# Reading an antibody interface on a RelE/ParE toxin

The target sequence: MRVLVKDSVYKDLLGLEKDRKRQGVLLDAAIQGISEQHSGAIKKLKGGLKNYYRLELGNIRVIYYRRGDEAIIVRIGNRKDVYR

The starting antibody Fv: VH: QVQLTESGPGLVAPSQSLSITCTVSGFSLTNYAVHWVRQPPGKGLEWLVVILIRGRTYYNSALKSRLSISKDNSKSQVFLKMNSLQTDDTAMYYCARGYAMDYWGQGTTLTVSS VL: DIELTQSPATLSVTPGDSVSLSCRASQSRFINIHWYQQKSHESPRLLIKYDSSLESGIPSRFSGSGSGTDFTLSINSVETEDFGMYFCQQSSNFLFTFGGGTKLEIK

Computed backbone of the complex, before any changes:
Amino acid sequence: MRVLVKDSVYKDLLGLEKDRKRQGVLLDAAIQGISEQHSGAIKKLKGGLKNYYRLELGNIRVIYYRRGDEAIIVRIGNRKDVYR
Amino acid sequence: QVQLTESGPGLVAPSQSLSITCTVSGFSLTNYAVHWVRQPPGKGLEWLVVILIRGRTYYNSALKSRLSISKDNSKSQVFLKMNSLQTDDTAMYYCARGYAMDYWGQGTTLTVSS
Amino acid sequence: DIELTQSPATLSVTPGDSVSLSCRASQSRFINIHWYQQKSHESPRLLIKYDSSLESGIPSRFSGSGSGTDFTLSINSVETEDFGMYFCQQSSNFLFTFGGGTKLEIK
Repeated sequence: MRVLVKDSVYKDLLGLEKDRKRQGVLLDAAIQGISEQHSGAIKKLKGGLKNYYRLELGNIRVIYYRRGDEAIIVRIGNRKDVYR
Repeated sequence: QVQLTESGPGLVAPSQSLSITCTVSGFSLTNYAVHWVRQPPGKGLEWLVVILIRGRTYYNSALKSRLSISKDNSKSQVFLKMNSLQTDDTAMYYCARGYAMDYWGQGTTLTVSS
Repeated sequence: DIELTQSPATLSVTPGDSVSLSCRASQSRFINIHWYQQKSHESPRLLIKYDSSLESGIPSRFSGSGSGTDFTLSINSVETEDFGMYFCQQSSNFLFTFGGGTKLEIK
């Protein structure tokens, strides 16, 4: 599955992790988990948000939108902060 | 259907280098990460290294200076090299698929002995 | 680096007992725990992924729970085929770590 990253995610990463290397590692984990389609870590979102999904990486939540064979990461954050 | 098979030299002398190959089938190396993990006789599991779908690599920090990993996606092969072998590198060496290591090879034994 | 401490090192039980195996992490941030079984002369086998998700083909008597730094593998009514080694493993920031293992043996 091809994974794209929305610009807002880079701002989310700054709030999560101050070190740029660790920001890159976290983004790699998000991309890899979505690419592999790990059902145990992926949940479908409720509430009329069709085609929105959540990848779970410990206390970190990655929100992405699926469009055909593409996934677009739109948010990343702690479980308390990732939902507005 | 998903299979991973390790192949290596079996016996090597100290100070030599290890080269082992993981041949995979039933999945593409463009879709799954692959790890190397070792297990000394009668001991626990030790993670060595991972190669991601786009070729980025992450290493066990204690062993990083002696390890390298590469892959050939078209041949469905992942390669591990380890330099400066010592007797305490004697172990079963496994390759495993995916971030959660859902499939493992049968392993290949390496003995480092003079 | 994140260290994983498994306890007990050895657990002796009678078939039919229910047991819990502990895995404690030195840190809680960005951590998921996966659980593996390894029988004598076999490769490890994934049981539980992402803390609590049962892997396909694994009996429902196995379950995973926990969060933060404390994680548990539970086996409801141990069967004779369940004896062997159990390892927890964290997968955070591509720095993978295995625990030292718990041996489940017949009493």

The target was a type II toxin-antitoxin system RelE/ParE family toxin from Cryosericum, possibly a single domain of it. The site ran along a helical stretch from Arg22 to Glu36, flanked by Leu16, Glu17, His38 and the segment from Leu57 to Ile60. All structures and binding effects here were model predictions, and experiments might show otherwise.

Binder residues carry HC (heavy chain) or LC (light chain), and residues without a prefix belong to the target. Numbering is sequential along each chain and follows no antibody scheme. Each variant was made from the running best, initially the starting Fv, and compared with it.

## The helix face and the His38 rim

Applied to the starting binder, HC Ile53 to Leu, HC Tyr58 to Arg and LC Tyr50 to Trp were together predicted to be neutral for binding. In CDR-H2, HC Leu53 added packing on Ile31 and a backbone hydrogen bond to Gln32. HC Arg58 gave up the tyrosine's hydrogen bond to Asp28 and most of its contact with Val25, while HC Arg54 gained a salt bridge to Asp28. LC Trp50 covered more of the rim but lost a hydrogen bond to His38. Gains and losses may have cancelled, and the start remained the running best.

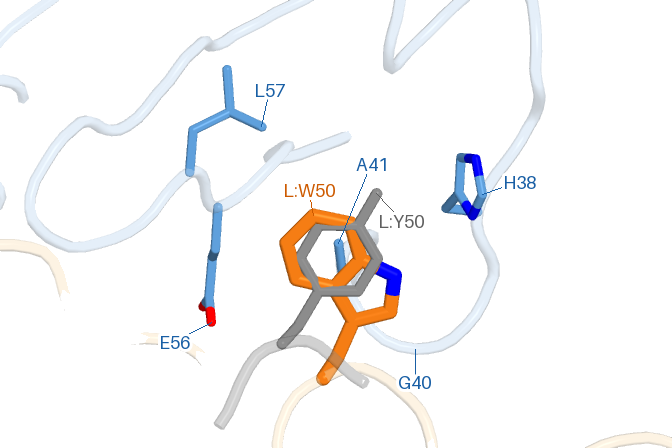
LC Tyr50 to Trp beside His38, Gly40, Ala41 and Leu57, with the old side chain gray, the new one orange and the target's residues blue. Here and below, any dashes link polar atoms that lie close in one sampled model; the discussion ignores those that don't recur across predictions.

HC Ala33 to Ser with LC Ser53 to Thr seemed, in the model, to leave affinity intact. In CDR-H1, HC Ser33 kept the backbone hydrogen bond to Glu36 and added another through its hydroxyl. LC Thr53 still lay against Gly40 but no longer bonded to its backbone. One polar contact had been traded for another, and neither edit was kept.

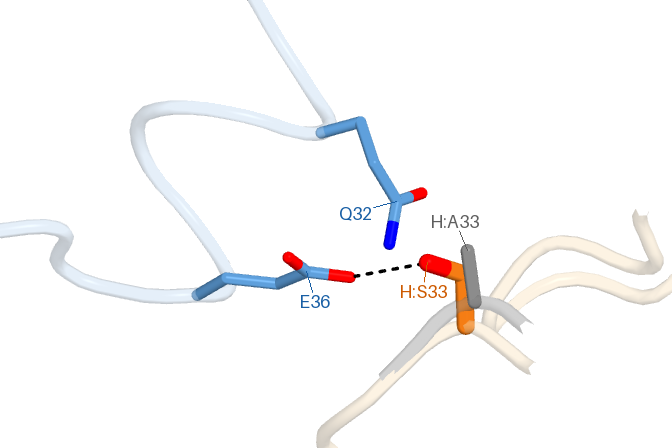
HC Ala33 to Ser near Gln32 and Glu36.

The predicted consequence of HC Tyr58 to Ile with LC Phe30 to Ile was preserved binding. HC Ile58 only grazed Val25, and LC Ile30 left the hydrophobic Leu26 and Ile60 for Gly58, Asn59 and Arg79. LC Arg29 lost its salt bridge to Glu17, and LC Ser53 its bond to Gly40. New helix contacts from HC Arg54 and HC Arg56 may have compensated. The running best stood.

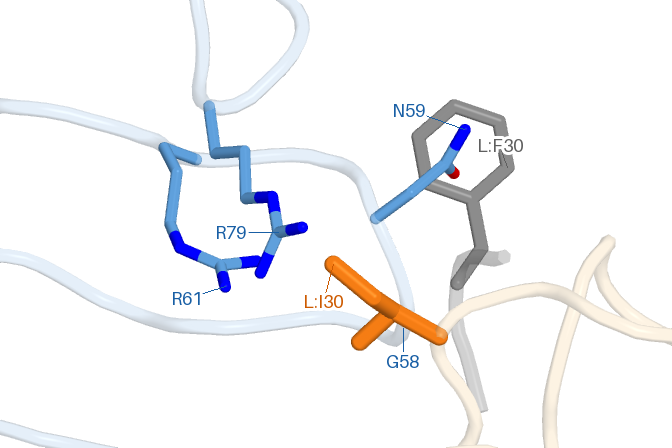
LC Phe30 to Ile near Gly58, Asn59 and Arg79, with the old binder superimposed on the new pose.

The variant combining HC Ala33 to Lys, HC Leu52 to Gln and LC Tyr50 to His showed much poorer predicted binding. The model could not place it reliably, leaving no new contacts to read. A long, charged side chain beside Glu36 might not have fitted, and a polar amide might have replaced leucine poorly against Asp28 and Gln32. No edit could be blamed individually.

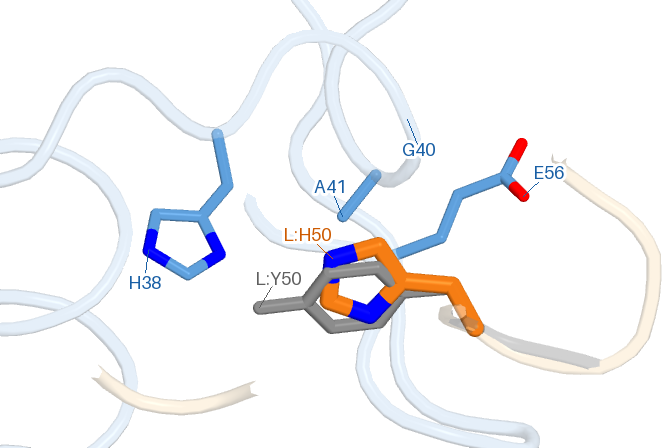
LC Tyr50 to His near His38, Gly40 and Ala41, overlaid on the earlier design's pose.

## Around Glu36 and the Gly58 loop

The model said that HC Asn31 to Asp with HC Tyr32 to Arg left the interface about as strong as before. HC position 31 touched the target only lightly with either side chain. HC Arg32 packed on Glu36 as the tyrosine had, without forming a salt bridge. Opposite charges placed side by side had not been enough, and the pair was dropped.

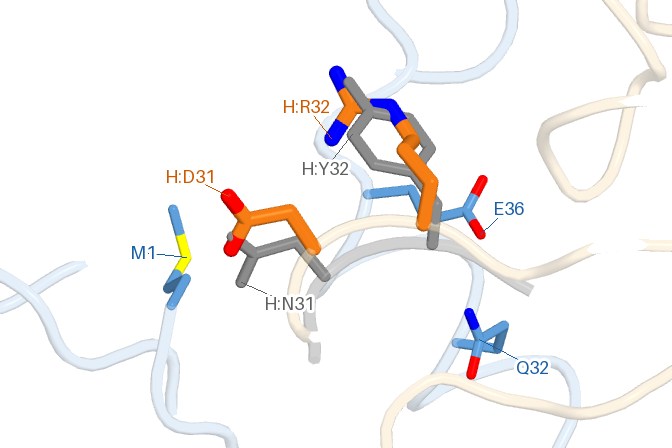
HC Asn31 to Asp and HC Tyr32 to Arg near Met1, Gln32 and Glu36.

Given HC Ala100 to Pro, LC Ile31 to Gly and LC Phe94 to Tyr, the model expected diminished binding. No dependable pose emerged. The first two positions had only brushed His38 and Gly58, whereas LC Phe94 had rested on Val25, Asp28 and Ala29. Proline restricts a backbone and glycine loosens it, so altered loop shapes were one possible cause.

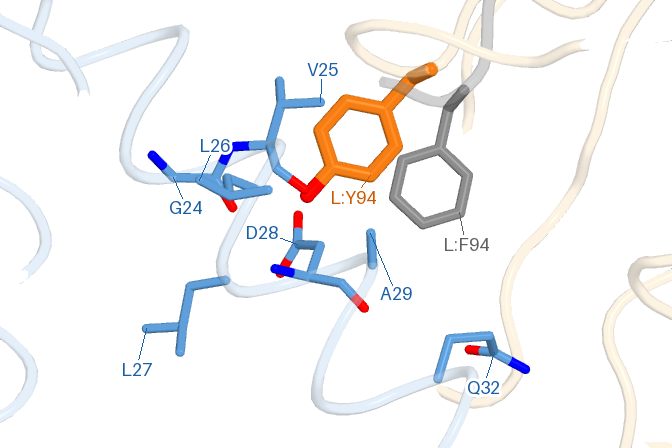
LC Phe94 to Tyr near Val25, Asp28 and Ala29, overlaid on the earlier design's pose.

On its own, HC Ala33 to Val was predicted to be detrimental to binding. The pose became uncertain. This position had bonded to Glu36 through its backbone, which requires a close approach. Serine had been tolerated and lysine had appeared in a much weaker variant, suggesting room for only a small, unbranched side chain.

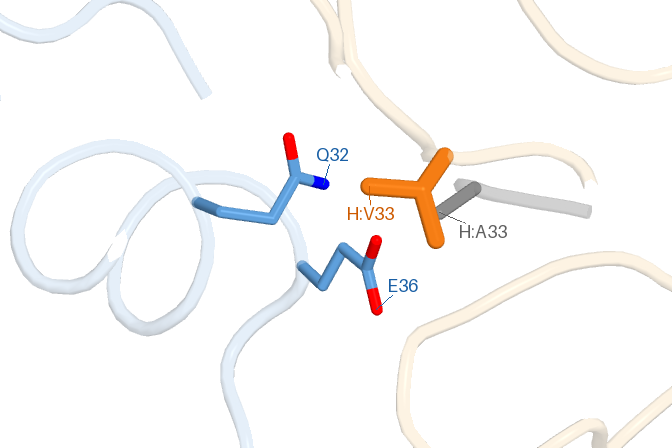
HC Ala33 to Val near Gln32 and Glu36.

LC Asn32 to Thr seemed to leave the computed affinity unchanged. The asparagine, in CDR-L1, had packed on Leu57 and bonded to the backbone of Gly58. Threonine hardly reached Gly58, and LC Phe30 slipped off Leu26. Those contacts apparently counted for little in this design, but the edit offered no gain and was set aside.

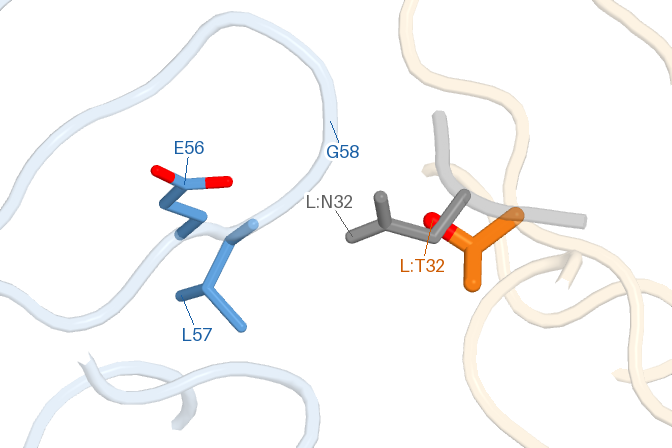
LC Asn32 to Thr beside Glu56, Leu57 and Gly58.

For HC Tyr58 to Arg, HC Gly98 to Ser and LC Phe30 to Arg, the modelled consequence was preserved binding. HC Arg58 again made little contact, and LC Arg30 exchanged Leu26 and Ile60 for Gly58. HC Ser98 gained a hydrogen bond to Glu36 and HC Arg54 a salt bridge to Asp28, perhaps offsetting those losses. The salt bridge from LC Arg29 to Glu17 disappeared again. The start was still the running best.

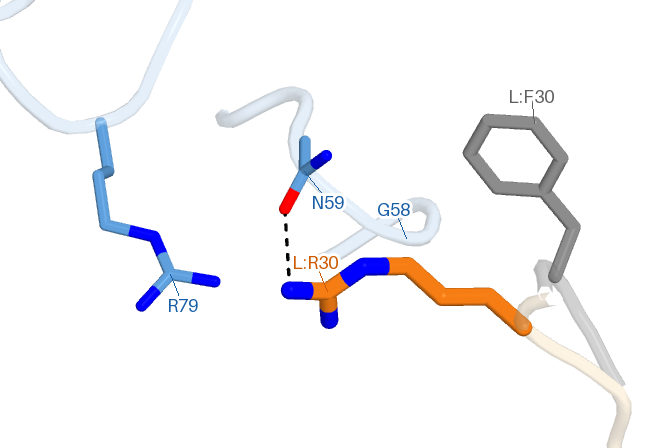
LC Phe30 to Arg near Gly58, Asn59 and Arg79, with the old binder superimposed on the new pose.

## The Leu16 edge and the acidic residues

The LC Arg29 to Ile variant showed far poorer binding in the prediction. It had no trustworthy pose. The arginine had bonded to the backbone of Leu16 and paired with Glu17, and an isoleucine side chain can do neither. Since earlier variants had lost the salt bridge without a net penalty, the bond to Leu16 was probably the more important contact.

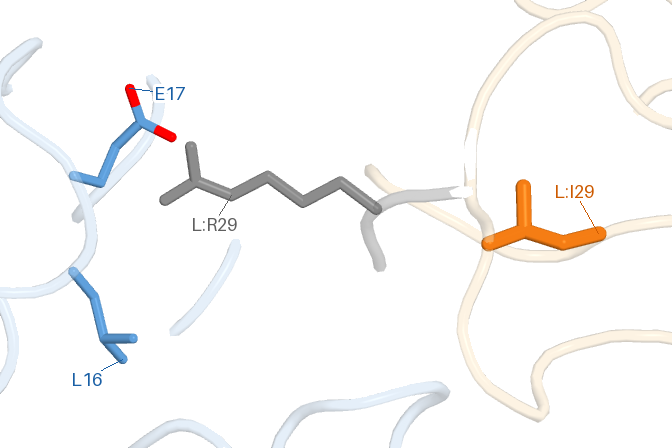
LC Arg29 to Ile near Leu16 and Glu17, overlaid on the earlier design's pose.

According to the model, HC Tyr32 to Phe with HC Arg54 to Ile strengthened the interface. HC Phe32 packed on Glu36 just as tyrosine had. HC Ile54 skimmed Asp28, where the arginine had held no steady contact, and LC Ser53 lost its bond to Gly40. These contacts did not explain the gain. Both edits were carried forward in the new running best.

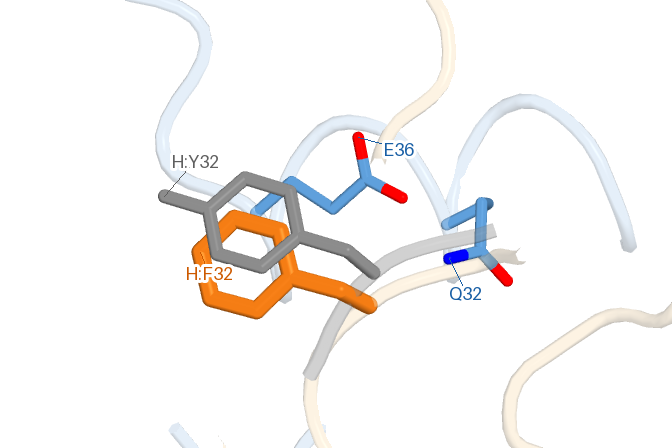
HC Tyr32 to Phe near Gln32 and Glu36.

Given HC Phe32 to Tyr and HC Arg56 to Glu, the model expected greatly diminished binding. It settled on no reliable pose. Tyrosine at HC position 32 had been compatible with the starting interface, so suspicion fell mainly on HC Glu56. That edit replaced the salt-bridge partner of Asp28 with a like charge, which would be expected to repel it.

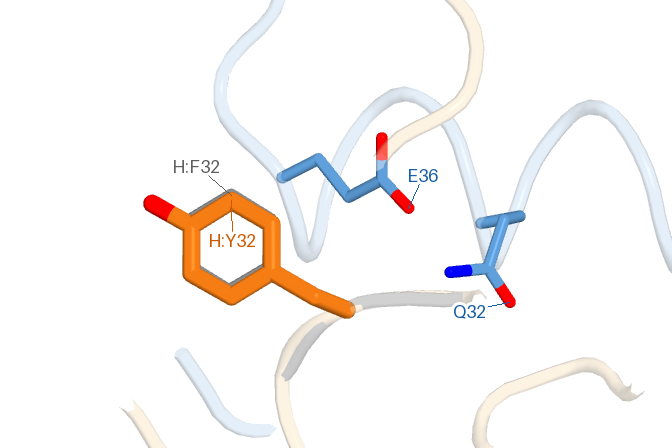
HC Phe32 to Tyr near Gln32 and Glu36, overlaid on the earlier design's pose.

Applied together, HC Arg56 to Tyr, LC Tyr50 to Phe and LC Phe94 to Asp were predicted to be highly detrimental. The binder's placement was again uncertain. The edits removed the positive charge facing Asp28 and the hydroxyl that had bonded to His38, and they put an acid where a ring had covered Val25, Asp28 and Ala29. Any of these could have contributed.

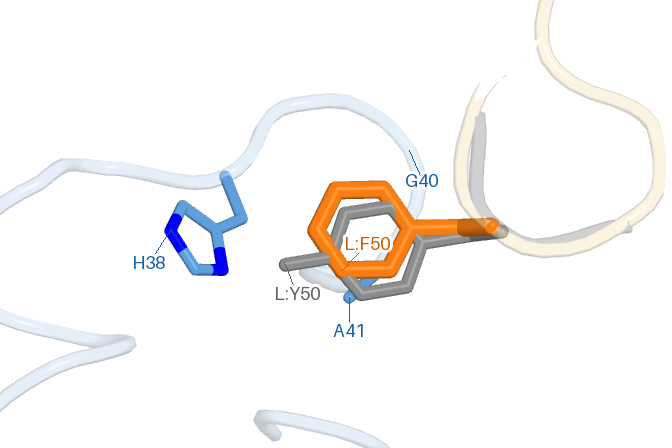
LC Tyr50 to Phe near His38, Gly40 and Ala41, overlaid on the earlier design's pose.

## The helix centre and the patch by Ile60

HC Tyr99 to Trp seemed to enhance the predicted affinity greatly. The tyrosine, in CDR-H3, had packed on His38. Tryptophan kept the backbone hydrogen bond to Glu36 but lay against Asp28, Ala29 and Gln32, where the small alanine plausibly left room for a broad indole ring. Elsewhere, LC Phe30 gained contact with Leu16, and LC Arg29 no longer sat close to the like-charged Arg22. This variant became the running best.

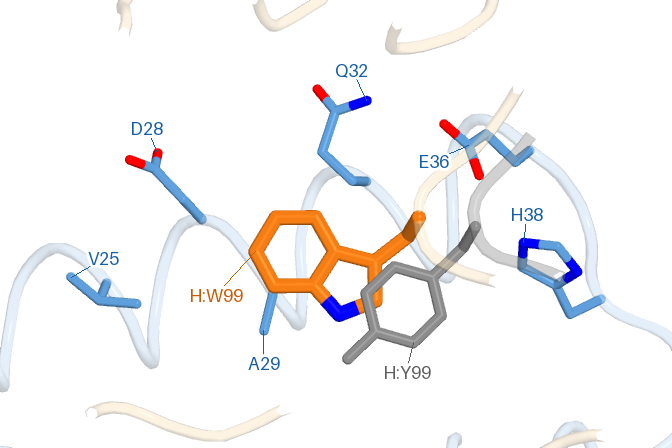
HC Tyr99 to Trp among Asp28, Ala29, Gln32, Glu36 and His38.

The computed consequence of LC Phe30 to Leu was sharply weakened binding. The ring had spanned Leu16, Leu26 and Ile60, whereas leucine reached only Ile60. A restored salt bridge from LC Arg29 to Glu17 did not make up the difference. Isoleucine and arginine had been tolerated here earlier, alongside other edits, so the ring may have become more important once it also reached Leu16.

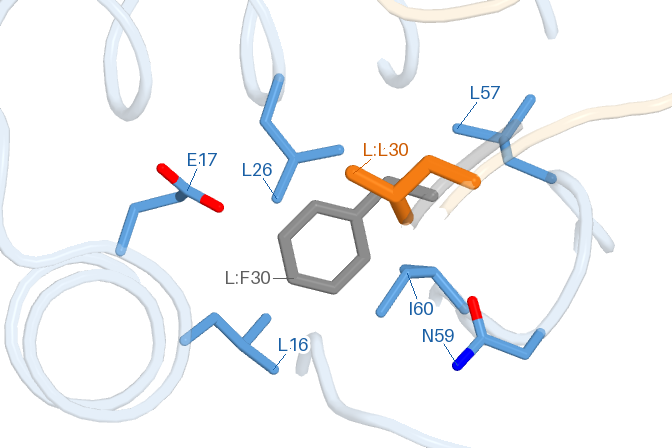
LC Phe30 to Leu near Leu16, Leu26 and Ile60.

The variant with HC Arg56 to Asn and LC Phe30 to Asn showed much poorer modelled binding. HC Asn56 offered Asp28 a neutral hydrogen bond in place of a salt bridge, and LC Asn30 retained only Ile60. HC Tyr58 and HC Trp99 stopped packing on Asp28, and LC Arg29 lost its bond to Leu16. Both flanks seemed to have loosened, although LC Phe94 gained contact with Val25 and Ala29.

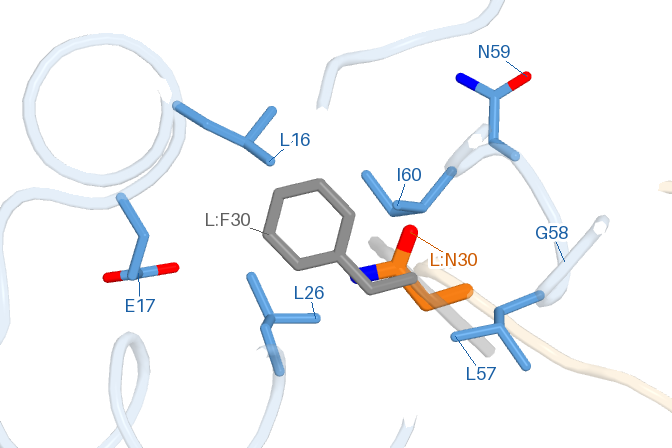
LC Phe30 to Asn near Leu16, Leu26 and Ile60.

## The light-chain loops near Arg22 and Leu26

The model indicated that HC Thr57 to Glu, LC Asn93 to Gly and LC Phe94 to Tyr strengthened the interface. HC position 57 had no steady contact before or after. In CDR-L3, LC Gly93 gave up a hydrogen bond to Glu17 and packing on Arg22. LC Phe94 had by then shifted onto Arg22, and the tyrosine added a hydrogen bond there. HC Trp99 gained Val25, LC Phe30 traded Leu26 for Asn78, and LC Asn32 lost its packing on Leu57 and its bond to Gly58.

Glycine may have let the loop settle, but no edit was isolated, and LC Tyr94 had also appeared in a weaker variant. All three edits entered the running best.

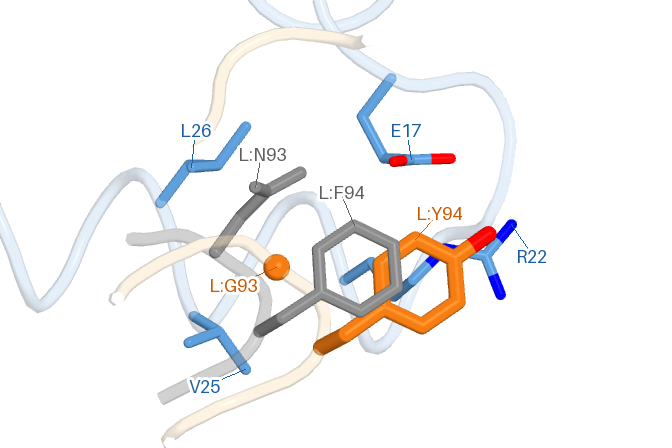
LC Asn93 to Gly and LC Phe94 to Tyr near Glu17, Arg22, Val25 and Leu26.

Given HC Ile54 to Lys, LC Arg29 to Ile and LC Asn32 to Met, the model expected severely diminished binding. HC position 54 made no steady contact either way. LC Ile29 lost the bond to Leu16, and LC Met32 exchanged a bond to the Leu57 backbone for faint contact with Val25 and Leu26. The pose shifted, breaking the CDR-H1 backbone bonds to Ser35 and Glu36. LC Ile29 was the likeliest cause, having been damaging alone.

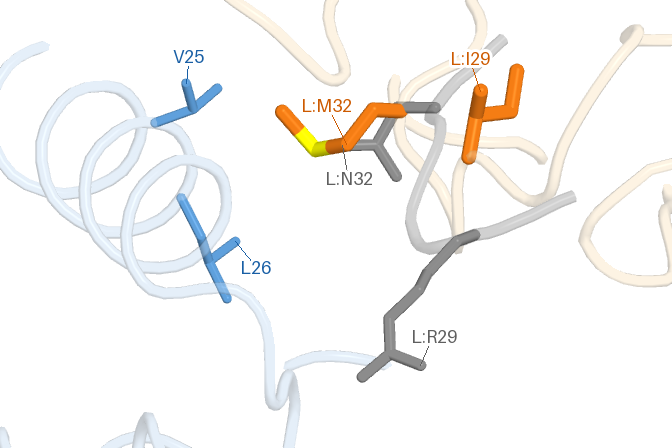
LC Arg29 to Ile and LC Asn32 to Met, with Val25 and Leu26 drawn and the old binder superimposed on the new pose.

## What this target wants from a binder

The best design carried HC Phe32, Ile54, Glu57 and Trp99, with LC Gly93 and Tyr94. It was predicted to bind far better than the start, through a confidently modelled interface.

Its sequence: VH: QVQLTESGPGLVAPSQSLSITCTVSGFSLTNFAVHWVRQPPGKGLEWLVVILIIGREYYNSALKSRLSISKDNSKSQVFLKMNSLQTDDTAMYYCARGWAMDYWGQGTTLTVSS VL: DIELTQSPATLSVTPGDSVSLSCRASQSRFINIHWYQQKSHESPRLLIKYDSSLESGIPSRFSGSGSGTDFTLSINSVETEDFGMYFCQQSSGYLFTFGGGTKLEIK

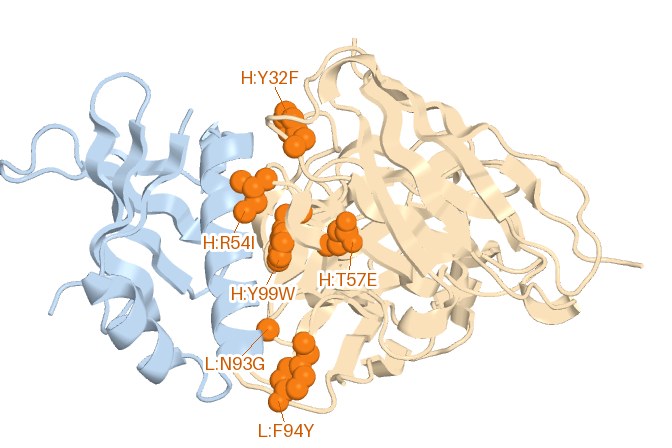
The final complex, with the target pale blue, the binder pale orange and the side chains that differ from the start as orange spheres.

The predictions favored a large aromatic against the helix: HC Trp99, the only edit to bring a gain on its own, ultimately covered Val25, Asp28, Ala29 and Gln32. They also favored a small residue at HC position 33, whose backbone bonded to Glu36. Asp28 appeared to want the positive charge of HC Arg56, although that position was never edited alone.

On the light chain, the predictions favored LC Arg29 bonding to the Leu16 backbone and, in the later designs, the ring of LC Phe30 across Leu16 and Ile60. LC Tyr94 suited Arg22 in the company of LC Gly93 and HC Glu57.

The changes to avoid, by these predictions, were added bulk at HC position 33, an acidic or neutral replacement for HC Arg56, a hydrophobic replacement for LC Arg29, and a smaller side chain at LC position 30 once HC Trp99 was in place.